Side-chain swaps in an antibody Fv against a DUF1508 domain-containing protein

The target, a DUF1508 domain-containing protein from Sporomusaceae: MWELFDGDGFEEVYLTSGEWDVSTGKHRLKIRIVADRNNKHYYSISANHNERAPMQVSRRGYQSAEQALEQAVREIKLQYK

The starting Fv, numbered sequentially along each chain: VH: QVQLVQSGAEVKKPGSSVKVSCKASGGSINIEVISWVRQAPGQGLEWMGWILPIFGTTNYAQKFQGRVIITADESSNTAYMELNSLKSEDTAVYYCAKEPDVDPSKESWTMTGALGIWGQGTMVTVSS VL: DIVLTQTPLSLPVSLGDQASISCRSSQSVVTEFGGSYVHWYLQKPGQSPKLLIYKTSNRYSGVPDRFSGSGSGTDFTLKISRVEAEDLGVYFCSQLSLDGRITFGAGTKLELK

Modelled complex:
């Protein structure tokens, strides 16, 4: 799959593996999950009205989209209640 | 700690383009917000834009929209700023900079716009 | 765009003086999740800027405790309790707006009388 992007003309290739719209009462958030070609998964948390300026970004890659999502959800529970 | 090392000084003619590089060591740039800031001689700081490579996100100051292109290359761990249609008022030192890592024990970092790690700067002179 | 207005533009001091620099934003910079992303830098001639204070009042690593930041809403202040020679240079404030854009104040030159 990733081999399709080998060669000239492709500088950055990432897979969007999940997007969640989340409401917590006071906050409307978007969680975005992205994978790289090494099967590492990263999350961001943004305000839904400004999804192009993330507020929090994972410090490391996770081994699965589920693990990245679990961490993002934990941070929302801690910070955005 | 991440370090940012920039390409060397350049002299350019009006109407041309410049592409300045910013190589990171000590960490991957794909999960960093890399900003570009310029400073004309004797003048203040002017933010140009940033990139967050892993999410494919760029944001540009309105003044530079349409003239600046900020990119990243994960394989070389290098960010780039290209400024097109150069004018004499584009003569400046160009810096790359990133968010400081104030709490590396946490699983995420917060985008605050603080610029804690700076490259050494690249002088770009535009003269006819 | 959010405009940051710094005052004064030049601040002559004697060593040992207290110094105070103001940064005022054209609109509120309070984030959706609270707090304000206003930051302070010192730049010495021929050097890259150095971060001093982030998120209004947090001292960055290695910054002496004679530096303090405060403020809310549109008004922010950097204070130096006792100016030392190494503190001379140009101070900038900056902010991150809700749309993800950064702006800087015009700078305040701290210089000897």
């Amino acid at each position: 799959m990733w081999e399709l992007f080998d060669g000239d003309g492709f500088e950055e290739v990432y897979l969007t593996s999940g997007e969640w719209d989340v409401s917590t009462g006071k906050h409307r958030l978007k969680i975005r999950i992205v994978a790289d070609r090494n099967n590492k998964h990263y999350y961001s948390i943004s305000a839904n009205h400004n999804e192009r300026a993330p507020m929090q970004v994972s410090r490391r890659g996770y081994q699965s989209a589920e693990q990245a999502l679990e961490q993002a959800v934990r941070e929302i529970k801690l910070q955005y209640k | 700690q991440v370090q940012l090392v920039q390409s060397g000084a350049e002299v350019k003619k009006p109407g041309s383009s410049v592409k300045v590089s910013c190589k990171a060591s000590g960490g991957s740039i794909n999960i960093e917000v890399i900003s570009w800031v310029r400073q004309a001689p004797g003048q203040g700081l002017e933010w140009m834009g940033w990139i967050l490579p892993i999410f494919g996100t760029t944001n540009y100051a309105q003044k530079f929209q349409g003239r600046v292109i900020i990119t990243a290359d994960e394989s070389s761990n290098t960010a780039y700023m290209e400024l097109n249609s150069l004018k004499s008022e584009d003569t400046a030192v160009y810096y790359c900079a990133k968010e400081p890592d104030v709490d590396p024990s946490k699983e995420s970092w917060t985008m605050t716009g603080a610029l804690g790690i700076w490259g050494q700067g690249t002088m770009v002179t535009v003269s006819s | 765009d959010i405009v940051l207005t710094q005052t004064p533009l030049s601040l002559p001091v004697s060593l040992g003086d207290q110094a105070s620099i103001s940064c005022r934003s054209s609109q509120s910079v309070v984030t959706e999740f609270g707090g304000s992303y206003v930051h302070w830098y010192l730049q010495k001639p021929g050097q890259s800027p150095k971060l001093l204070i982030y998120k209004t009042s947090n001292r960055y690593s290695g910054v002496p405790d004679r530096f303090s930041g405060s403020g809310s809403g549109t008004d922010f202040t950097l204070k130096i309790s006792r100016v030392e020679a190494e503190d001379l240079g140009v101070y900038f404030c900056s902010q991150l707006s809700l749309d993800g854009r950064i702006t800087f104040g015009a700078g305040t030159k701290l210089e000897l009388k």

All structures and binding effects described here are computed predictions, and none was measured.

1. Heavy P53S/P104D left predicted binding essentially unchanged from the starting design, the initial incumbent. Both prolines had only grazed the target. In CDR-H2, heavy S53 now hydrogen-bonded to target E12, and in CDR-H3, heavy D104 formed a salt bridge with target R59. However, R59 lost its salt bridge to heavy D101 and its hydrogen bonds to the backbone of heavy D103 and S108. The new bonds may simply have offset the lost ones, and neither swap was kept.

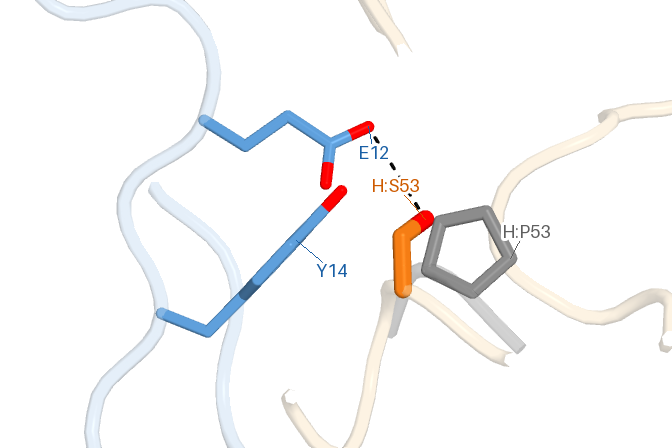
Heavy P53S near target E12 and Y14, with the old side chain in gray, the new one in orange and target residues in blue. These views use one predicted model apiece and draw its polar contacts as dashes; a bond that most other predictions lack is treated as absent in the text.

2. With heavy W109S/M111K, predicted binding stayed about level, and the incumbent remained. These CDR-H3 positions kept their backbone-to-backbone hydrogen bonds with target V57 and M55, respectively. Serine gave up the tryptophan's packing on target V57 and R59, while lysine lay against target M55 and V57 instead of P54. Main-chain pairing can survive very different side chains, which may explain the tolerance.

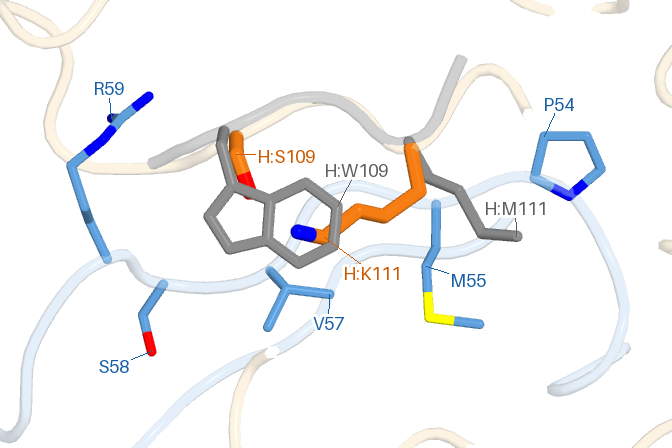
Heavy W109S/M111K beside target P54 through R59.

3. Heavy I31D/T110G produced a poorer predicted binder and was discarded. In CDR-H1, heavy I31 had packed against target Y42 and R59, whereas aspartate only brushed R59 and formed no salt bridge. Heavy position 110 stayed in marginal contact with target M55 and Q56. Lost hydrophobic packing could explain the decline, as could a more flexible CDR-H3 containing glycine.

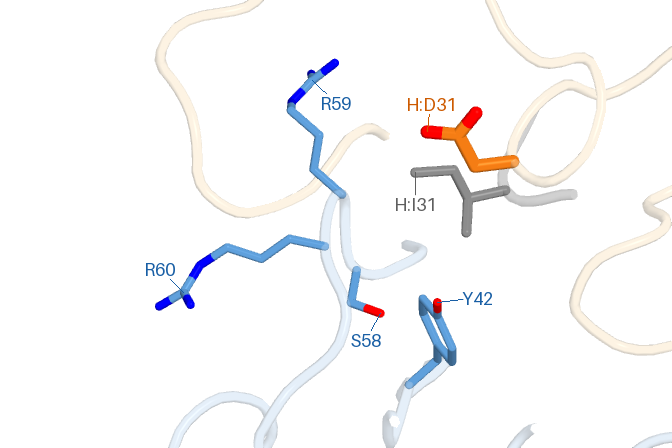
Heavy I31D with target Y42, S58, R59 and R60.

4. Heavy L52P/F55S reduced predicted binding, so the incumbent stood. Heavy F55 in CDR-H2 had rested on a broad patch formed by target R32, V34, Y42, Y43 and S44. Serine preserved the backbone hydrogen bond to R32 but none of that packing. Proline lost the leucine's faint contact with target P54 and V57, and heavy I31 also lost its packing. Removing the aromatic ring was a likely cost, although proline may have distorted the loop too.

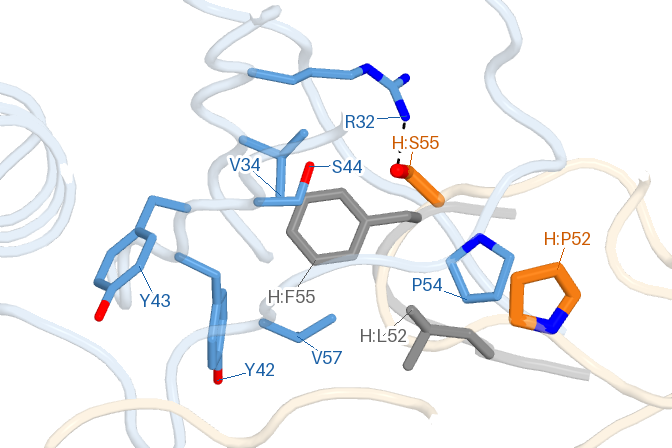
Heavy L52P/F55S among target R32, V34, Y42, Y43, S44, P54 and V57.

5. Light E32V/F33Y made no appreciable difference to predicted binding and was not retained. In CDR-L1, light E32 had barely reached target H27, A47 and H49, and valine made no lasting contact. Tyrosine held on to target Y80 but lost the phenylalanine's packing on target H27 and M55, suggesting that those contacts contributed little.

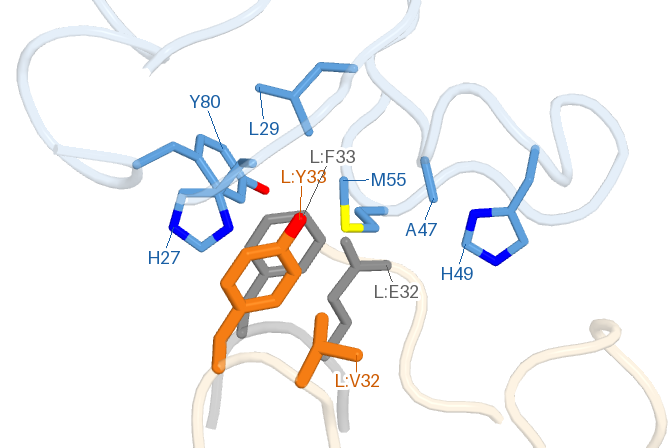
Light E32V/F33Y near target H27, A47, H49, M55 and Y80.

6. After heavy N30S/light L98Y, predicted binding was much the same, and the incumbent stayed. Heavy N30 had only skimmed target Y14, D36 and Y42, so serine had little to lose by drawing away. Light position 98 in CDR-L3 hydrogen-bonded to target N50 through its backbone, which tyrosine could do just as leucine had.

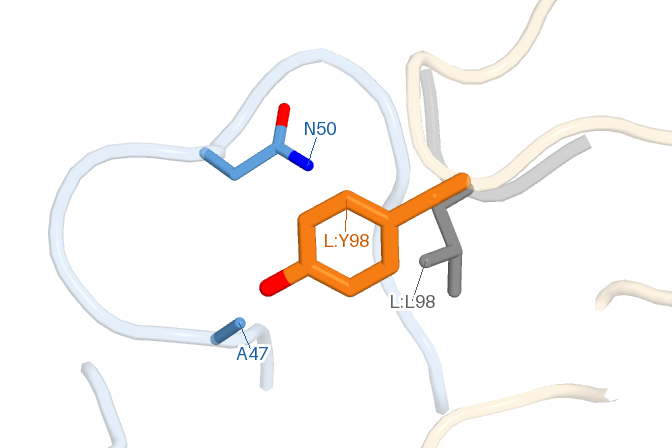
Light L98Y beside target A47 and N50.

7. Heavy V102I/T110I gave a better predicted binder and became the incumbent. Heavy position 102 had no steady target contact with either side chain. At heavy 110, threonine's glancing contact gave way to isoleucine packing on target Q56, and heavy S108 also settled against Q56. Isoleucine keeps the β-branching that suits an extended backbone while adding nonpolar surface. That offers a plausible explanation, although the swaps were not tested separately.

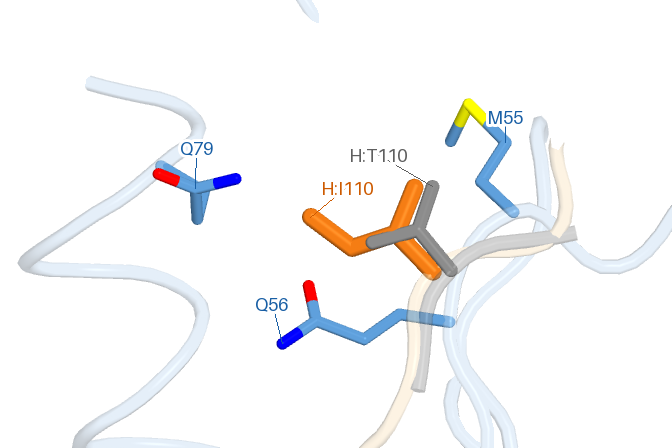
Heavy T110I with target M55, Q56 and Q79.

8. Heavy I31V left predicted binding about where it was and was not carried forward. In the incumbent, isoleucine packed on target Y42 and V57, and the shorter valine kept only Y42. A smaller hydrophobic side chain was apparently enough, provided it still reached the tyrosine ring.

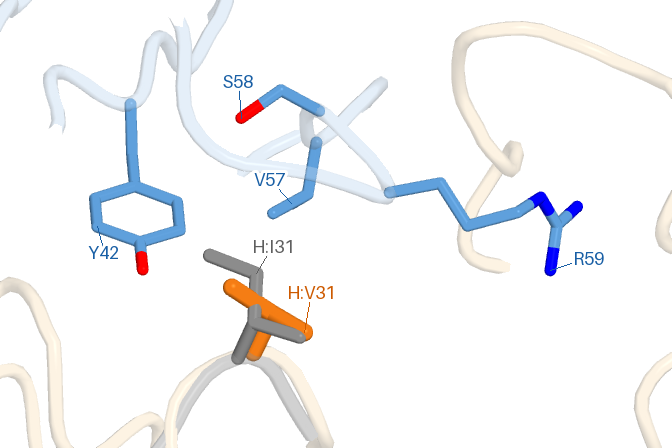
Heavy I31V with target Y42, V57, S58 and R59.

9. Heavy F55Y/light F33I was a poorer predicted binder than the incumbent and was dropped. Heavy Y55 hydrogen-bonded to the backbone of target S44, but lost the packing on target Y42 and Y43 and the backbone bond to target R32. Light I33 packed on target Y80 as phenylalanine had. Elsewhere, heavy S108 lost its hydrogen bond to target E75. Accommodating the hydroxyl may have shifted the ring off part of its patch, though a cost from the light swap could not be excluded.

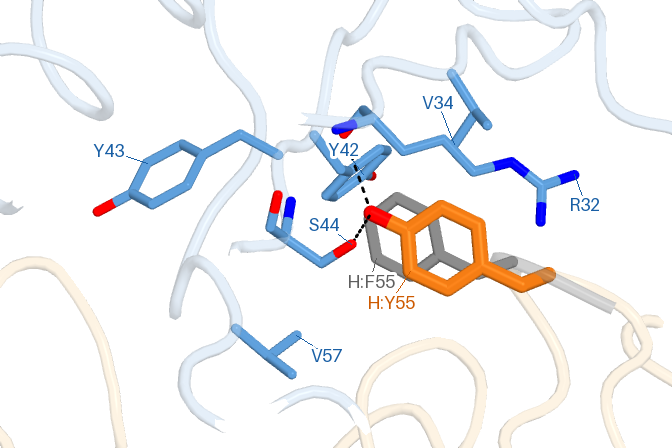
Heavy F55Y against target R32, V34, Y42, Y43, S44 and V57.

10. Heavy L52D sharply reduced predicted binding and was rejected. Leucine had only lightly touched target P54 and V57, and the variant could not be placed reliably on the target, so its contacts were unknown. A carboxylate beside those nonpolar residues might have shed water without finding a partner, or it might have upset the shape of CDR-H2. A sparse contact evidently did not make this position free to change.

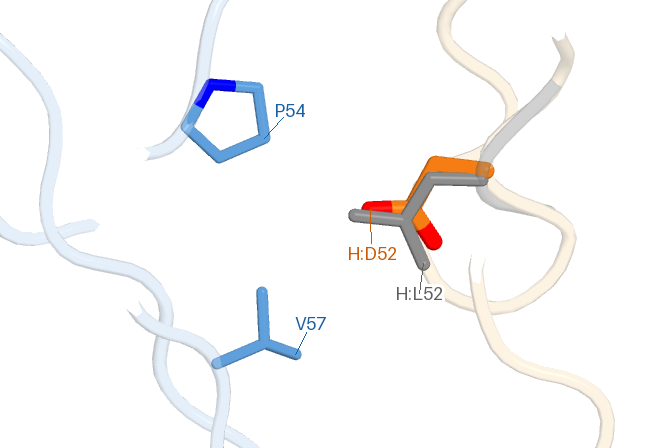
Heavy L52D near target P54 and V57, with the variant laid onto the earlier design's pose.

11. For heavy I31L/I54V, predicted binding was effectively unchanged, and the incumbent was retained. Leucine kept target Y42 and exchanged target V57 for R59 and R60. Valine at heavy 54 also kept Y42, while losing the isoleucine's reach to target Y14 and V34. Both positions remained hydrophobic and on the same tyrosine, which may have mattered more than their exact shapes.

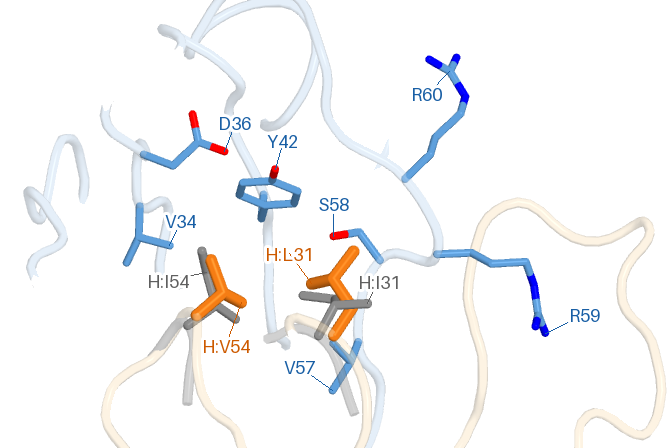
Heavy I31L/I54V around target V34, D36, Y42 and V57 through R60.

12. Heavy F55H/light G100N lowered predicted binding and was set aside. Histidine retained the backbone bond to target R32 and packed on target V34 and S44, but no longer on R32, Y42 or Y43. In CDR-L3, asparagine went beyond glycine's faint contact, packing on target A53 and hydrogen-bonding to its backbone. The smaller, more polar ring probably covered its patch less well, although replacing glycine could also have strained the light loop.

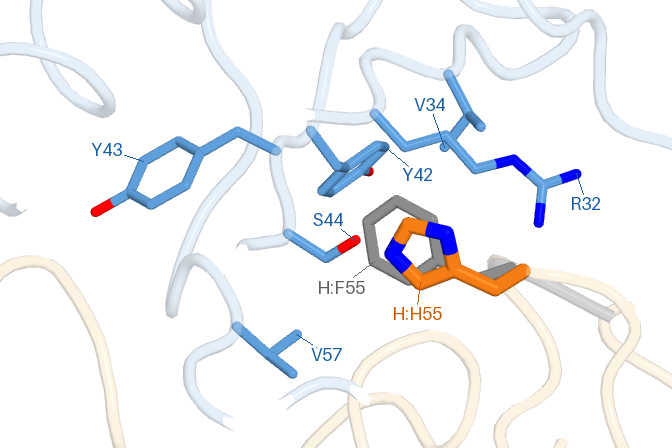
Heavy F55H against target R32, V34, Y42, Y43, S44 and V57.

13. Heavy M111V improved predicted binding and took over as the incumbent, with the earlier isoleucines retained. In the previous incumbent, methionine had contributed only its backbone pairing with target M55. Valine kept that bond and packed on both target P54 and M55. As the only swap, it could take the credit. Its compact, β-branched side chain probably fitted snugly and steadied the paired backbone, an advantage the flexible lysine tried earlier would have lacked.

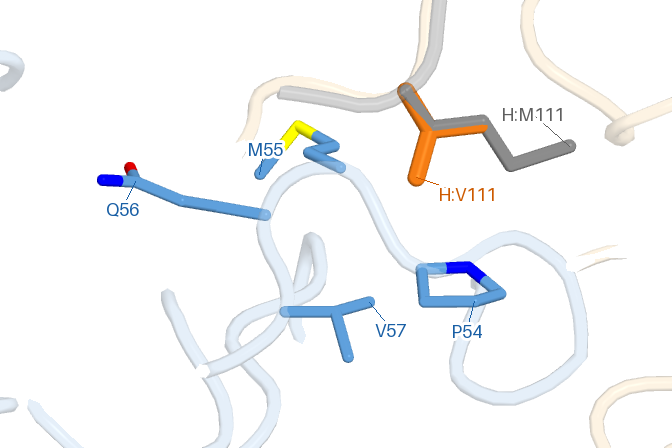
Heavy M111V beside target P54, M55, Q56 and V57.

14. Heavy E107Q/light G100I yielded a poorer predicted binder and was not kept. Glutamine preserved the CDR-H3 glutamate's backbone pairing with target R59, hydrogen bond to target Y62 and packing on target Q71, but could not form its salt bridge with target R60. Light I100 packed on target A53, while nearby heavy W50 and N59 lost contacts with target R52. Either the missing charge or crowding where glycine had been could have been responsible.

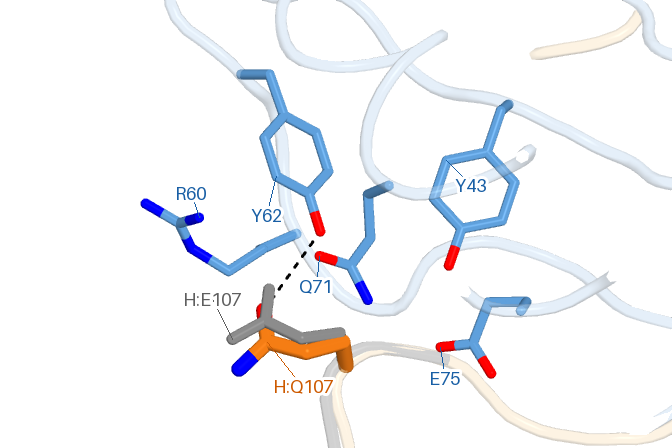
Heavy E107Q with target Y43, R60, Y62, Q71 and E75.

15. Light E32S had no clear effect on predicted binding, leaving the incumbent in place. Glutamate had grazed target H27, A47 and M55, and serine grazed only H27. Together with the earlier valine variant, this suggested that the interface did not depend on a negative charge here.

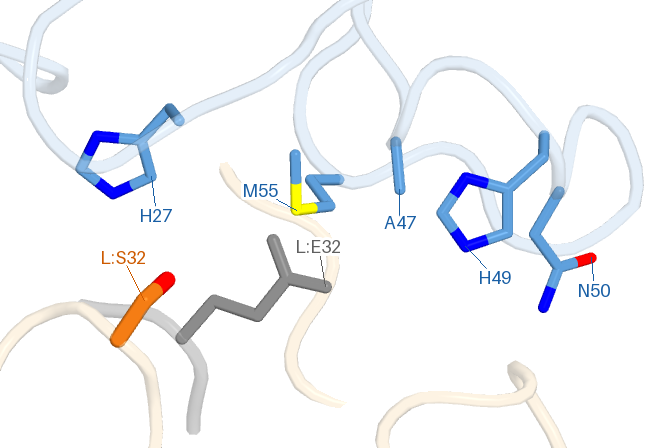
Light E32S near target H27, A47, H49, N50 and M55.

16. With heavy I31L/F55Y, predicted binding was reduced, and the incumbent held. Leucine matched isoleucine's packing on target Y42 and R59. Tyrosine hydrogen-bonded to the backbone of target Y43 and S44, yet again lost the packing on Y42 and Y43 and the backbone bond to target R32. Heavy V111 also lost contact with target P54. Since leucine had been tolerated in another pairing, tyrosine was the likelier cause.

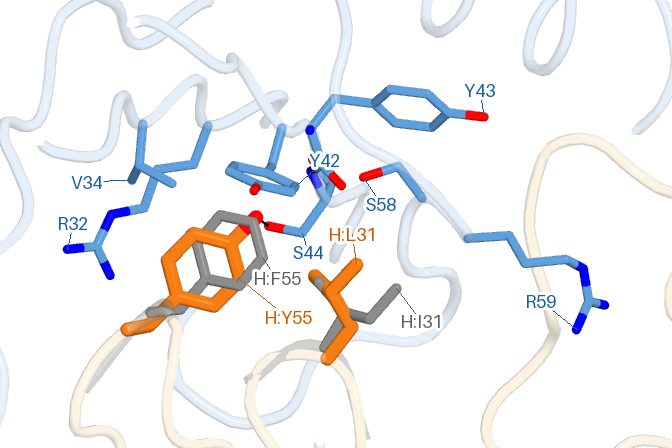
Heavy I31L/F55Y with target R32, V34, Y42, Y43, S44, S58 and R59.

17. Heavy P53H/T57I was a better predicted binder and replaced the incumbent. Histidine hydrogen-bonded to target E12, which proline had barely reached. Isoleucine extended threonine's packing on target R52 to include P54, while heavy W50 lost its packing on both. The backbone of heavy T58 gained a hydrogen bond to R52, and heavy N30 gained one to target Y14. The earlier serine variant had also made the E12 and Y14 bonds without a net gain, hinting that the new packing mattered, but neither CDR-H2 swap was isolated.

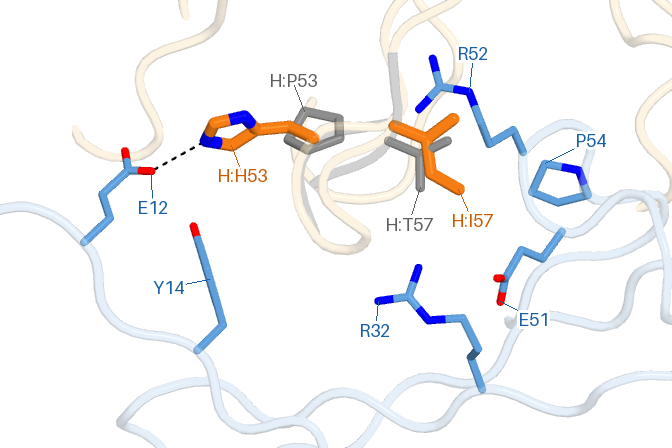
Heavy P53H/T57I with target E12, Y14, R32, E51, R52 and P54.

The best design overall carried heavy P53H/T57I/V102I/T110I/M111V and the original light chain. It was a far better predicted binder than the start, with a confidently modelled interface.

Its sequence: VH: QVQLVQSGAEVKKPGSSVKVSCKASGGSINIEVISWVRQAPGQGLEWMGWILHIFGITNYAQKFQGRVIITADESSNTAYMELNSLKSEDTAVYYCAKEPDIDPSKESWIVTGALGIWGQGTMVTVSS VL: DIVLTQTPLSLPVSLGDQASISCRSSQSVVTEFGGSYVHWYLQKPGQSPKLLIYKTSNRYSGVPDRFSGSGSGTDFTLKISRVEAEDLGVYFCSQLSLDGRITFGAGTKLELK

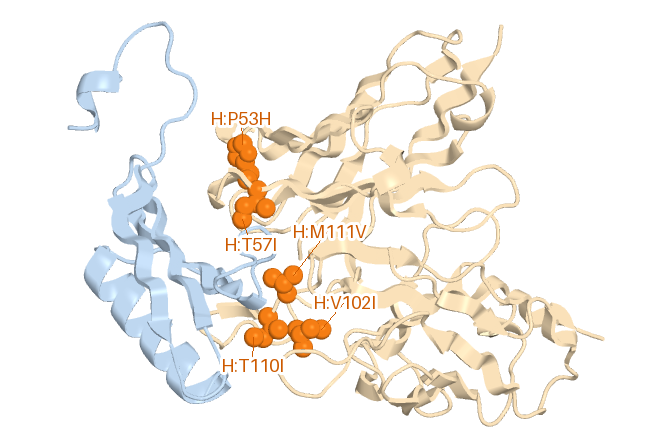
The whole final complex, with the target in pale blue, the binder in pale orange and the side chains that differ from the start as orange spheres.

Against this target, the predictions favor an interface carried by the heavy chain. CDR-H3 should pair its backbone with target M55, V57 and R59 through heavy 111, 109 and 107. Valine at heavy 111 has the most direct support, and isoleucine at heavy 110, packed on target Q56, belonged to an improving pair. The acidic heavy D101 and E107 complement target R59 and R60 and appear worth preserving.

In CDR-H2, the predictions favor phenylalanine at heavy 55, spread over target R32, V34, Y42, Y43 and S44, with aliphatic side chains at heavy 54 and, in CDR-H1, heavy 31 on target Y42. They also favor leucine at heavy 52 beside target P54, and the combination of heavy H53 bonding to target E12 with heavy I57 covering target R52 and P54. Light positions 32 and 98 appear permissive.

The clearest thing to avoid is aspartate at heavy 52. Every variant that replaced heavy F55 or light G100 was also a poorer predicted binder, as was the one combining heavy D31 with G110, although all of these carried paired swaps. New hydrogen bonds often brought no predicted benefit, whereas each improvement included added packing by a β-branched hydrophobic side chain along target R52 to Q56.